# A nanobody interface with a HicB-like antitoxin

The target is a bacterial protein containing a HicB-like antitoxin domain: MTSYIALIRKDPDTDFCVDFPDFPGCISAGLTMEEARVMAAEALAGHIANMKEDGDTIPDPSPLDVAMANPDNAGATPVLVRAGLRTLRI

The starting binder is a nanobody of 122 residues: QVQLVESGGGLVQAGGSLRLSCAASGRTFSIQLAGWFRQAPGKERDIVAAILWDSGSTYYADSVKGRFTISRDNAKNTVYLQMNSLKPEDTAVYYCNAEIDDPSLPYFYDSWGQGTQVTVSS

In silico complex, binder last:
């Protein structure tokens, strides 16, 4: 399953904010790091689904240094987000 | 839960070298992304270097580029930080971080080490 870099920021008086360098406009937020990860995975899945419906090409994941290259991202923490949601079945 | 244990910190003269290690252990897991962060007293925790586990793609903060090298050993589930040409401003607690895939869980999770002190004297 393909994974993409997400960048997480937290200021003292804000929620955790997430954006995806490979998907401009795909953003999410959460009150905790764990919530931010869950919301980011759902946002990414929805964003990709909309792109596919519109016939857009899904970009390949950027290398880490490319994803972090924007100076505005210098304070962000990189994490990985799986493009598809895993469902566990017995 | 996966546990991360750092080692290799200590006191070193400016211009010297240290090698940090971070070993991951636990049941059924894979590392997806690993990195080193550091925190000096009164400062925020800052990223130092990171590596994507499968591709080997790396990132370095500008302050350490050319002096520090991150690497990993898949067989040992271990990430390393080789620190050369150390400066007093590199003095900090260094933390290992890893993004873990546990097949029994729907999302990746973070694991953090407890930190190892690096002190660089002039």

The site spans a target strand around Pro78 to Arg82, a helical patch at Leu64 and Met68, another helix bearing Arg37, Val38 and Ala41, and a loop containing Arg86. The binder's CDR1 meets the strand, CDR2 covers the Leu64 patch, and CDR3 reaches across the strand and the arginines. Numbering is sequential along each chain and follows no antibody scheme.

All structures and binding effects here are computed predictions, not measurements. Each step edits the parent sequence, meaning the best design so far.

## The helical patches and the strand

Step 1 is Y59L/Y107N, and predicted affinity falls sharply. Binder Leu59 still lies against target Leu64 and Met68, as the tyrosine does, but Asn107 hardly reaches target Val38 and Ala41, which Tyr107 covers. Binder Phe108 gains a contact with target Ser3. Removing aromatic rings from nonpolar patches probably costs buried surface, though the loss cannot be assigned to either edit. Neither is kept.

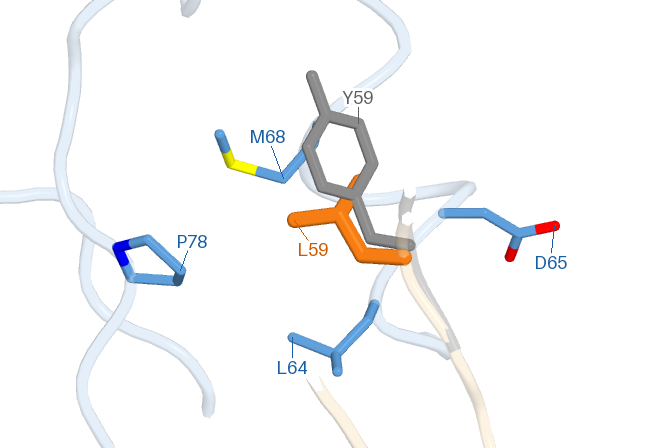
Y59L beside target Leu64, Asp65, Met68 and Pro78, with the old side chain gray, the new one orange and target residues blue. Here and below, any dashes link polar atoms that lie close in one sampled model; some don't hold up in repeat predictions, and the text doesn't count them.

In step 2, one would expect S57R/F108E to bind far more weakly than the parent sequence. Beforehand, binder Ser57 touches target Pro63 and hydrogen-bonds to the Leu64 backbone, while binder Phe108 rests on target Leu80 and Arg82. The variant cannot be placed reliably, so its contacts are unknown. A charge replacing the ring, or bulk replacing the serine, could each be responsible. Both edits are dropped.

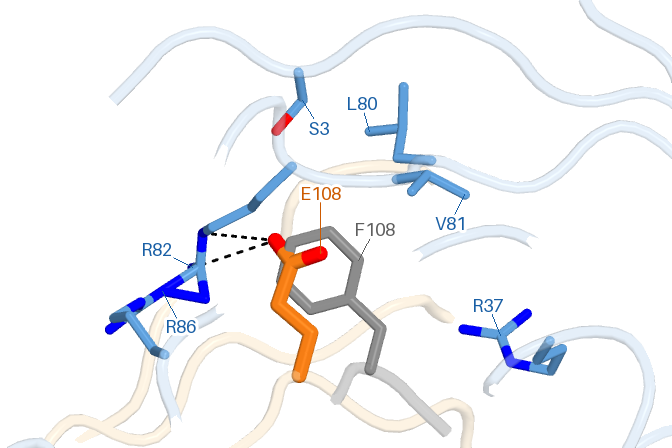
F108E with target Leu80, Val81, Arg82 and nearby residues.

Introduced into the parent sequence at step 3, L33F/S104D produces a large loss in predicted binding. Binder Leu33 sits against target Pro78, Val79 and Leu80, whereas Ser104 only grazes target Leu88. No dependable model of the new complex emerges. Phenylalanine may be too bulky to fit against the strand, but that is an inference from the old contacts, and the pair is discarded.

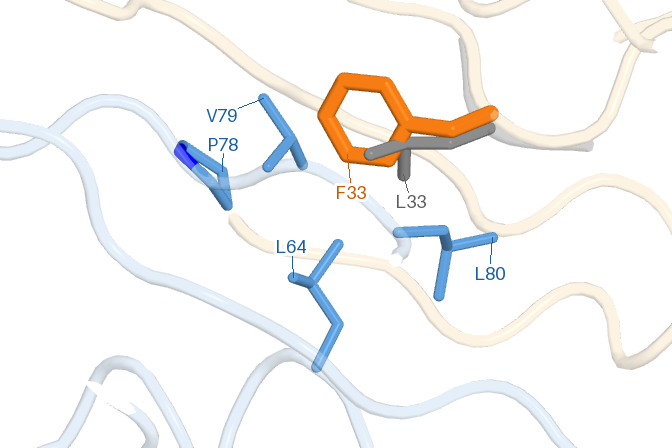
L33F beside target Leu64, Pro78, Val79 and Leu80.

Step 4, A50L: a better binder, by prediction. In CDR2, Ala50 makes only a glancing contact with target Leu64, while the longer leucine reaches the ring of target Pro78. It plausibly fills spare room between nonpolar surfaces without burying a polar group. A50L becomes part of the parent sequence.

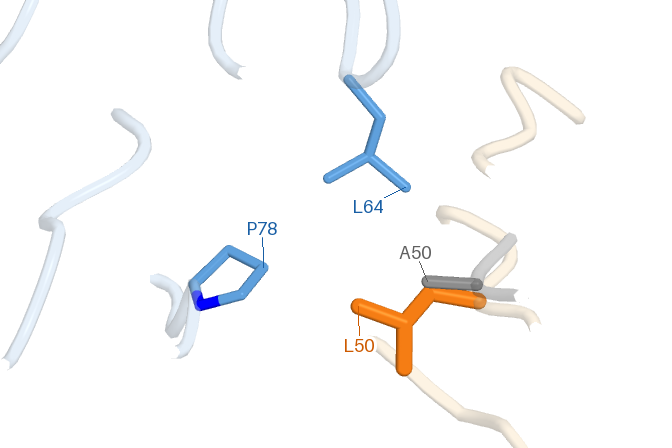
A50L with target Leu64 and Pro78.

The T58V variant of step 5 should bind about as well as the parent sequence. Threonine and valine have similar shapes, and either one merely brushes target Leu64 and Asp65, so the hydroxyl seems to contribute little. The neighboring binder Ser57 loses its contact with target Pro63 at no evident cost. Thr58 stays.

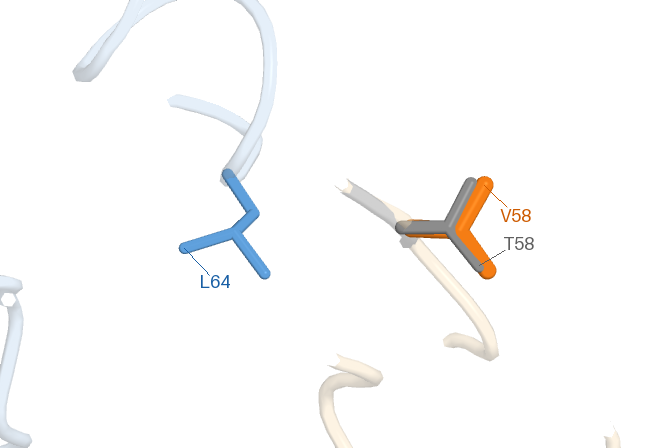
T58V next to target Leu64.

## CDR2 and CDR3 on either side of the site

Step 6 brings L105M/P106M, and predicted affinity holds about level. Binder residue 105 hydrogen-bonds to target Arg86 through its backbone, which methionine can do as well as leucine. Residue 106 exchanges proline's contact with target Leu88 for a backbone hydrogen bond to target Arg82, and binder Glu99 loses its packing against target Leu80. These changes may offset one another, and the edits are not adopted.

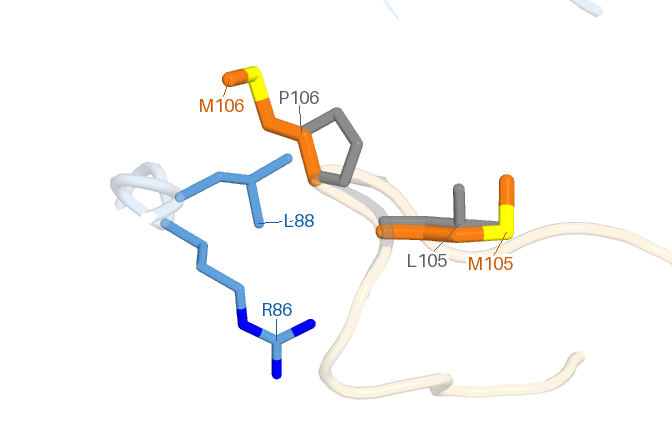
L105M/P106M with target Arg86 and Leu88.

One would expect L50A/E99D, in step 7, to bind about as tightly as the parent sequence. Restoring alanine removes the contact between binder residue 50 and target Pro78, although binder Leu33 now touches that proline. The shorter Asp99 retains the salt bridge to target Arg37, the contact with Val79 and the hydrogen bond to the Leu80 backbone, but packs less widely. Since A50L helps on its own, something apparently compensates for its reversal; the contacts do not establish what. Leu50 and Glu99 remain.

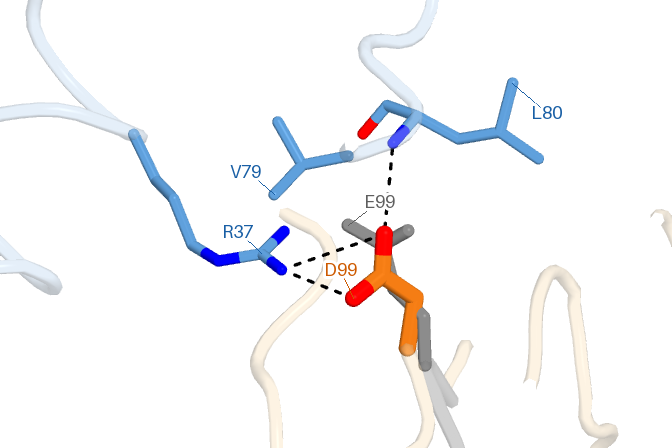
E99D with target Arg37, Val79 and Leu80.

At step 8, Y59R produces a large loss in computed binding and is rejected. Like tyrosine, binder Arg59 contacts target Leu64 and Met68, and it adds a salt bridge to target Asp65, so the contacts alone do not explain the result. A flat, rigid ring may cover this patch better than a flexible charged chain, which would also fit the leucine result in step 1. An exposed salt bridge often yields little because both partners must shed water.

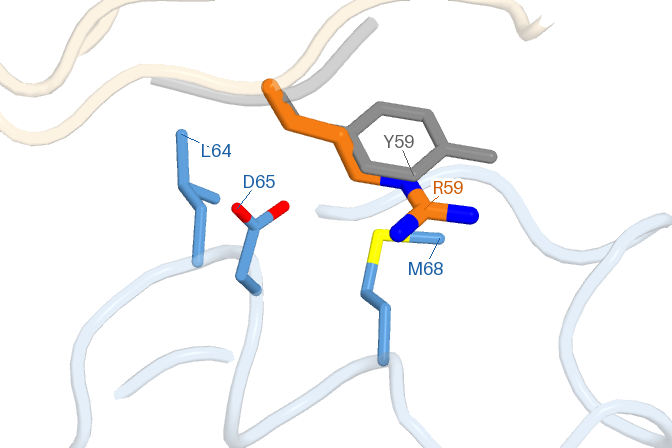
Y59R beside target Leu64, Asp65 and Met68.

Step 9, L50V/F108L: a much worse binder in the model. Binder Val50 keeps target Pro78 and also meets Leu64. Binder Leu108 keeps target Leu80 and Arg82 but loses Val81, which phenylalanine reaches. Elsewhere, binder Tyr107 and Asp110 gain packing with target Leu85 and Arg37 respectively, and Ser57 leaves target Pro63. Reduced coverage of the strand is a plausible cause, but the edits are not separated. Neither goes forward.

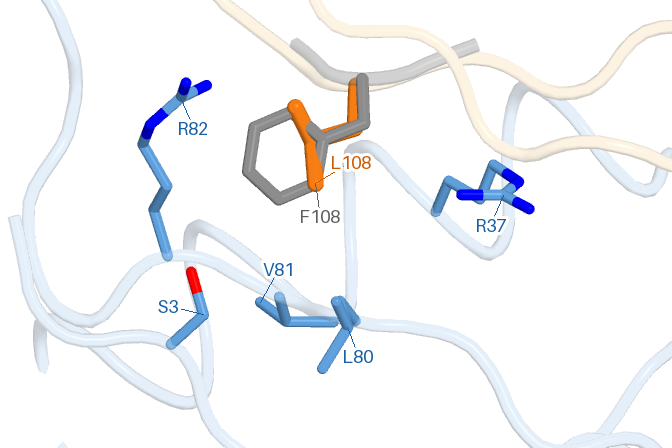
F108L with target Ser3, Arg37, Leu80, Val81 and Arg82.

The S57K/S104L variant of step 10 should bind far less tightly than the parent sequence. Its position on the target is too uncertain to read contacts from. The edits replace binder Ser57, which bonds to the backbone of target Leu64, and Ser104, which skims target Leu88. As in step 2, a long cation may not fit where serine approaches the backbone, although both variants carry a second edit. The serines stay.

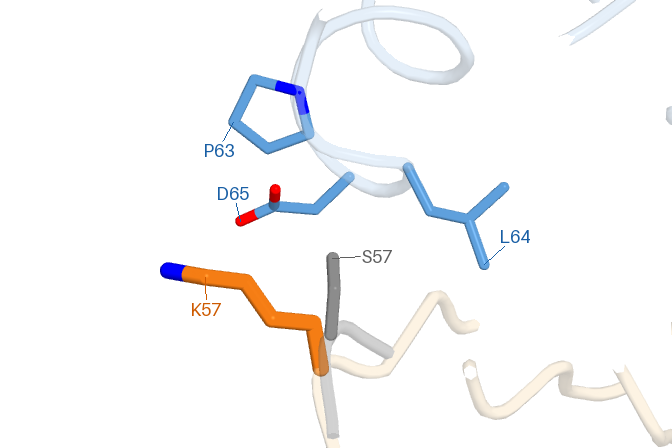
S57K beside target Pro63, Leu64 and Asp65.

## CDR3 and the target's arginines

Step 11 tests D101Q alone, and predicted affinity drops steeply. Binder Asp101 forms salt bridges with target Arg82 and Arg86; neutral glutamine offers only a hydrogen bond to Arg82. The backbones of binder Asp102 and Leu105 also release target Arg86, and Tyr107 loses target Ala41. The carboxylate therefore seems both to match the local positive charge and to hold the surrounding CDR3 loop in position. Asp101 is retained.

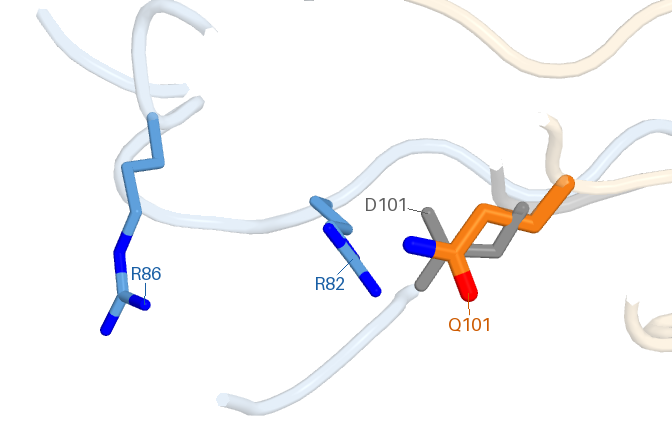
D101Q with target Arg82 and Arg86.

In step 12, one would expect P103R/S104R to bind more weakly than the parent sequence. Binder Pro103 has only slight contact with target Arg86 and Leu88, but Arg103 puts a positive charge close to that arginine. Residue 104 remains marginal to target Leu88. Binder Asp102 loses its backbone bond to target Arg86 and Ser57 loses target Pro63, while Tyr107 gains target Leu85. Repulsion, perhaps with the loss of proline's rigidity, is a reasonable explanation. The pair is set aside.

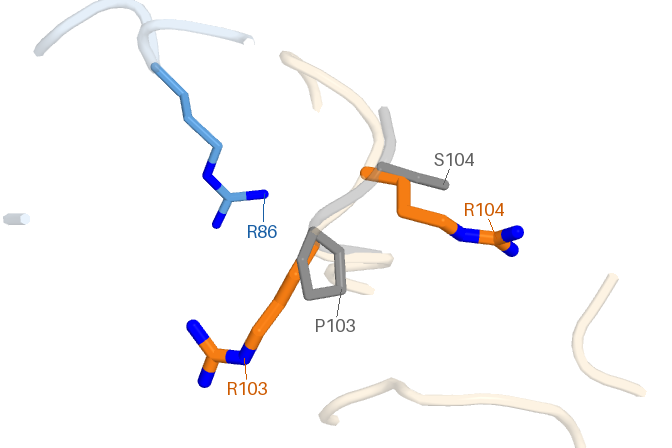
P103R/S104R near target Arg86.

Introduced at step 13, D102G/D110E produces a loss in predicted binding. Binder Glu110 preserves aspartate's salt bridge with target Arg37 and adds packing there. Gly102, however, has no lasting contact, and neither it nor Leu105 now bonds to target Arg86. Binder Glu99 also loses its hydrogen bond and packing with target Leu80. Glycine may loosen the loop, or the longer glutamate may displace its neighbors. The parent sequence is unchanged.

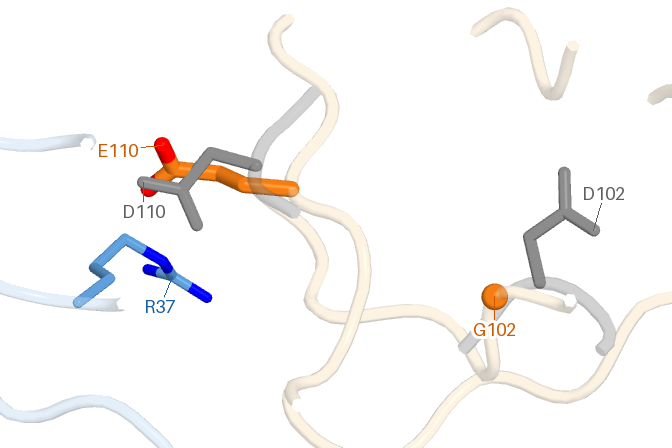
D102G/D110E with target Arg37.

Step 14, L52I/E99Q: a better predicted binder. In CDR2, Ile52 touches target Leu64 and Leu80 just as leucine does. In CDR3, Gln99 trades the salt bridge with target Arg37 for a hydrogen bond and still lies against target Arg37 and Val79. It loses packing with target Leu80 but keeps the bond to its backbone and adds one to the backbone of Pro78. Binder Leu33 and Ser57 lose contact with target Val79 and Pro63 respectively.

An amide can both donate and accept hydrogen bonds, so it may suit a strand's exposed backbone better than a carboxylate does. Isoleucine's different shape could also contribute, and the gain belongs to the pair. Both edits enter the parent sequence.

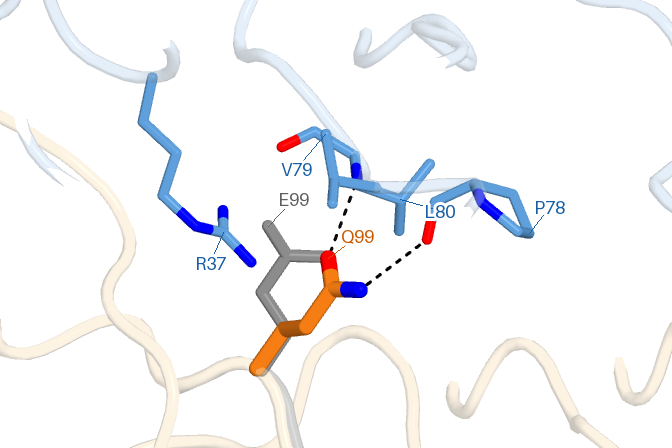
E99Q with target Arg37, Pro78, Val79 and Leu80.

The Y107V/D110V variant of step 15 should bind less tightly than this new parent sequence. Binder Tyr107 covers target Val38 and Ala41 and hydrogen-bonds to Glu42, while binder Asp110 pairs with target Arg37. The short, nonpolar valines scarcely reach this helix. Binder Gln99 also loses its hold on target Arg37 and the Pro78 backbone, though it gains packing with Leu80. The helix appears to need both reach and polar partners, and the edits are dropped.

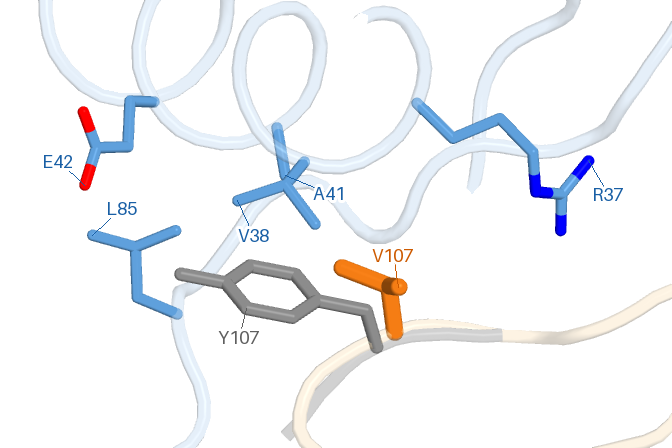
Y107V with target Arg37, Val38, Ala41, Glu42 and Leu85.

## The CDR3 tip and its base

Step 16 is S104R/P106V, and predicted affinity is roughly maintained. Binder Arg104, like serine, only skirts target Leu88. Val106 preserves proline's contact with that leucine and adds a backbone hydrogen bond to target Arg82, without a net benefit. Tolerance of arginine here suggests that P103R is the more troublesome edit in step 12, although the backgrounds differ. The parent sequence stands.

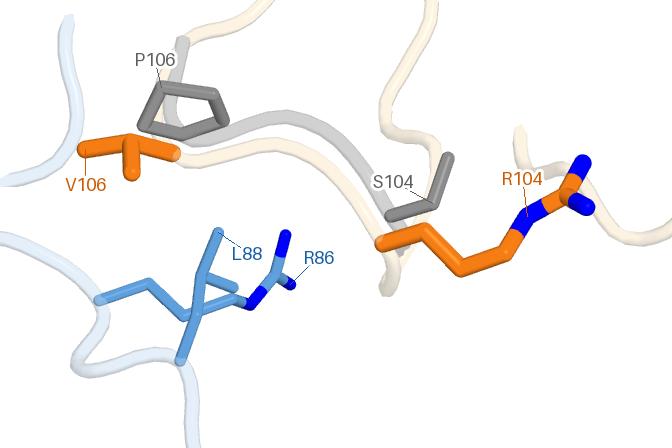
S104R/P106V near target Arg86 and Leu88.

One would expect D101H/S104L, in step 17, to bind more weakly than the parent sequence. Binder His101 loses the salt bridges to target Arg82 and Arg86 and makes only faint contact with the former; residue 104 stays at the fringe of target Leu88. As in step 11, binder Asp102 and Leu105 release target Arg86 and Tyr107 leaves target Ala41, although Phe108 gains a backbone bond to target Arg37. The repeated pattern points to the missing carboxylate. Neither edit is kept.

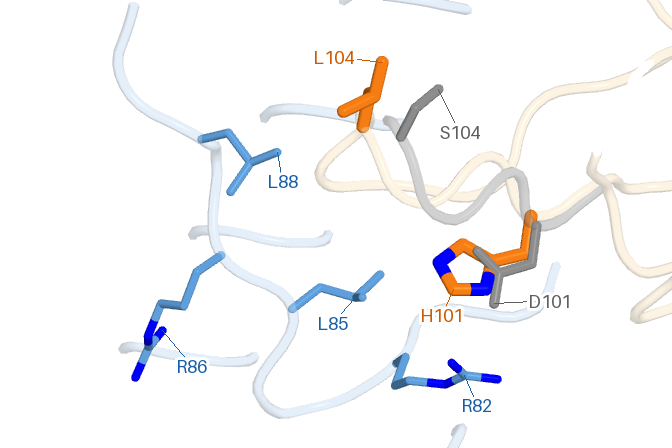
D101H/S104L with target Arg82, Leu85, Arg86 and Leu88.

Introduced at step 18, P106T produces essentially no net change in modelled binding. Threonine rests against target Leu88 as proline does. Binder Phe108 gains a backbone bond to target Arg37, while Tyr107 loses its contacts with target Ala41 and Glu42. Together with the methionine and valine variants, this suggests that position 106 does not need proline's ring. With nothing gained, Pro106 stays.

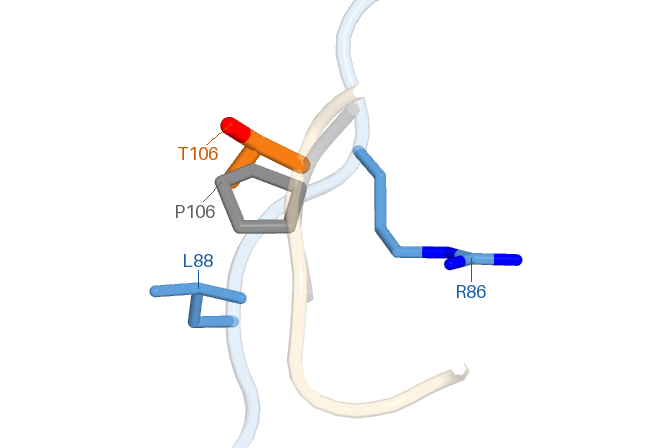
P106T near target Arg86 and Leu88.

Step 19, Q99K/D102Y: a far worse binder, by prediction. In the parent sequence, binder Gln99 links target Arg37 to the strand, and the Asp102 backbone bonds to target Arg86. The variant has no trustworthy bound arrangement. Lysine might be repelled by target Arg37, and tyrosine might distort the binder's loop, but neither explanation is tested alone. Both edits are discarded.

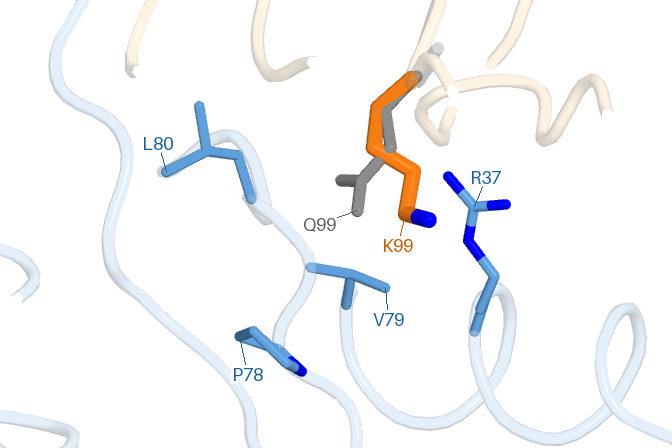
Q99K with target Arg37, Pro78, Val79 and Leu80.

## The whole interface

The best design carries A50L/L52I/E99Q, has a confidently modelled interface, and is predicted to bind far better than the start: QVQLVESGGGLVQAGGSLRLSCAASGRTFSIQLAGWFRQAPGKERDIVALIIWDSGSTYYADSVKGRFTISRDNAKNTVYLQMNSLKPEDTAVYYCNAQIDDPSLPYFYDSWGQGTQVTVSS

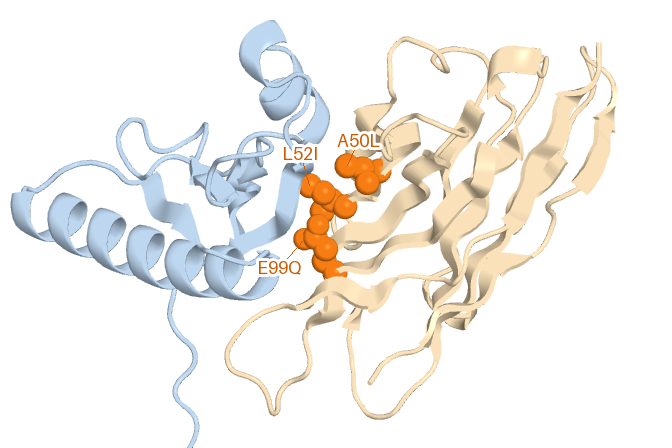
The final complex, with the target pale blue, the binder pale orange and side chains that differ from the start as orange spheres.

The predictions favor nonpolar coverage of the target's strand and adjoining helical patch. Binder Leu33, Leu50 and Ile52 supply aliphatic surface around target Pro78, Leu80 and Leu64. Aromatic rings appear to suit binder position 59 against target Leu64 and Met68, position 107 against the target's Val38 helix, and position 108 against target Leu80 to Arg82. Of those rings, only Tyr59 is tested by a single edit.

Around the target's arginines, the predictions favor acidic or neutral polar partners. The clearest case is binder Asp101, facing target Arg82 and Arg86, with the backbones of binder residues 102 and 105 in support. Target Arg37 is met by binder Asp110 and by Gln99, which also bonds to the strand; glutamate and aspartate appear workable at 99 too. A small hydrogen-bonding residue seems to suit binder position 57.

The changes to avoid, on these predictions, are neutralizing Asp101 and stripping the aromatic rings. Paired edits also caution against positive charge at binder positions 57, 99 and 103, extra bulk at 33, and glycine at 102. Binder positions 58, 104, 105 and 106 accept some substitutions, but none tried there brings a predicted gain.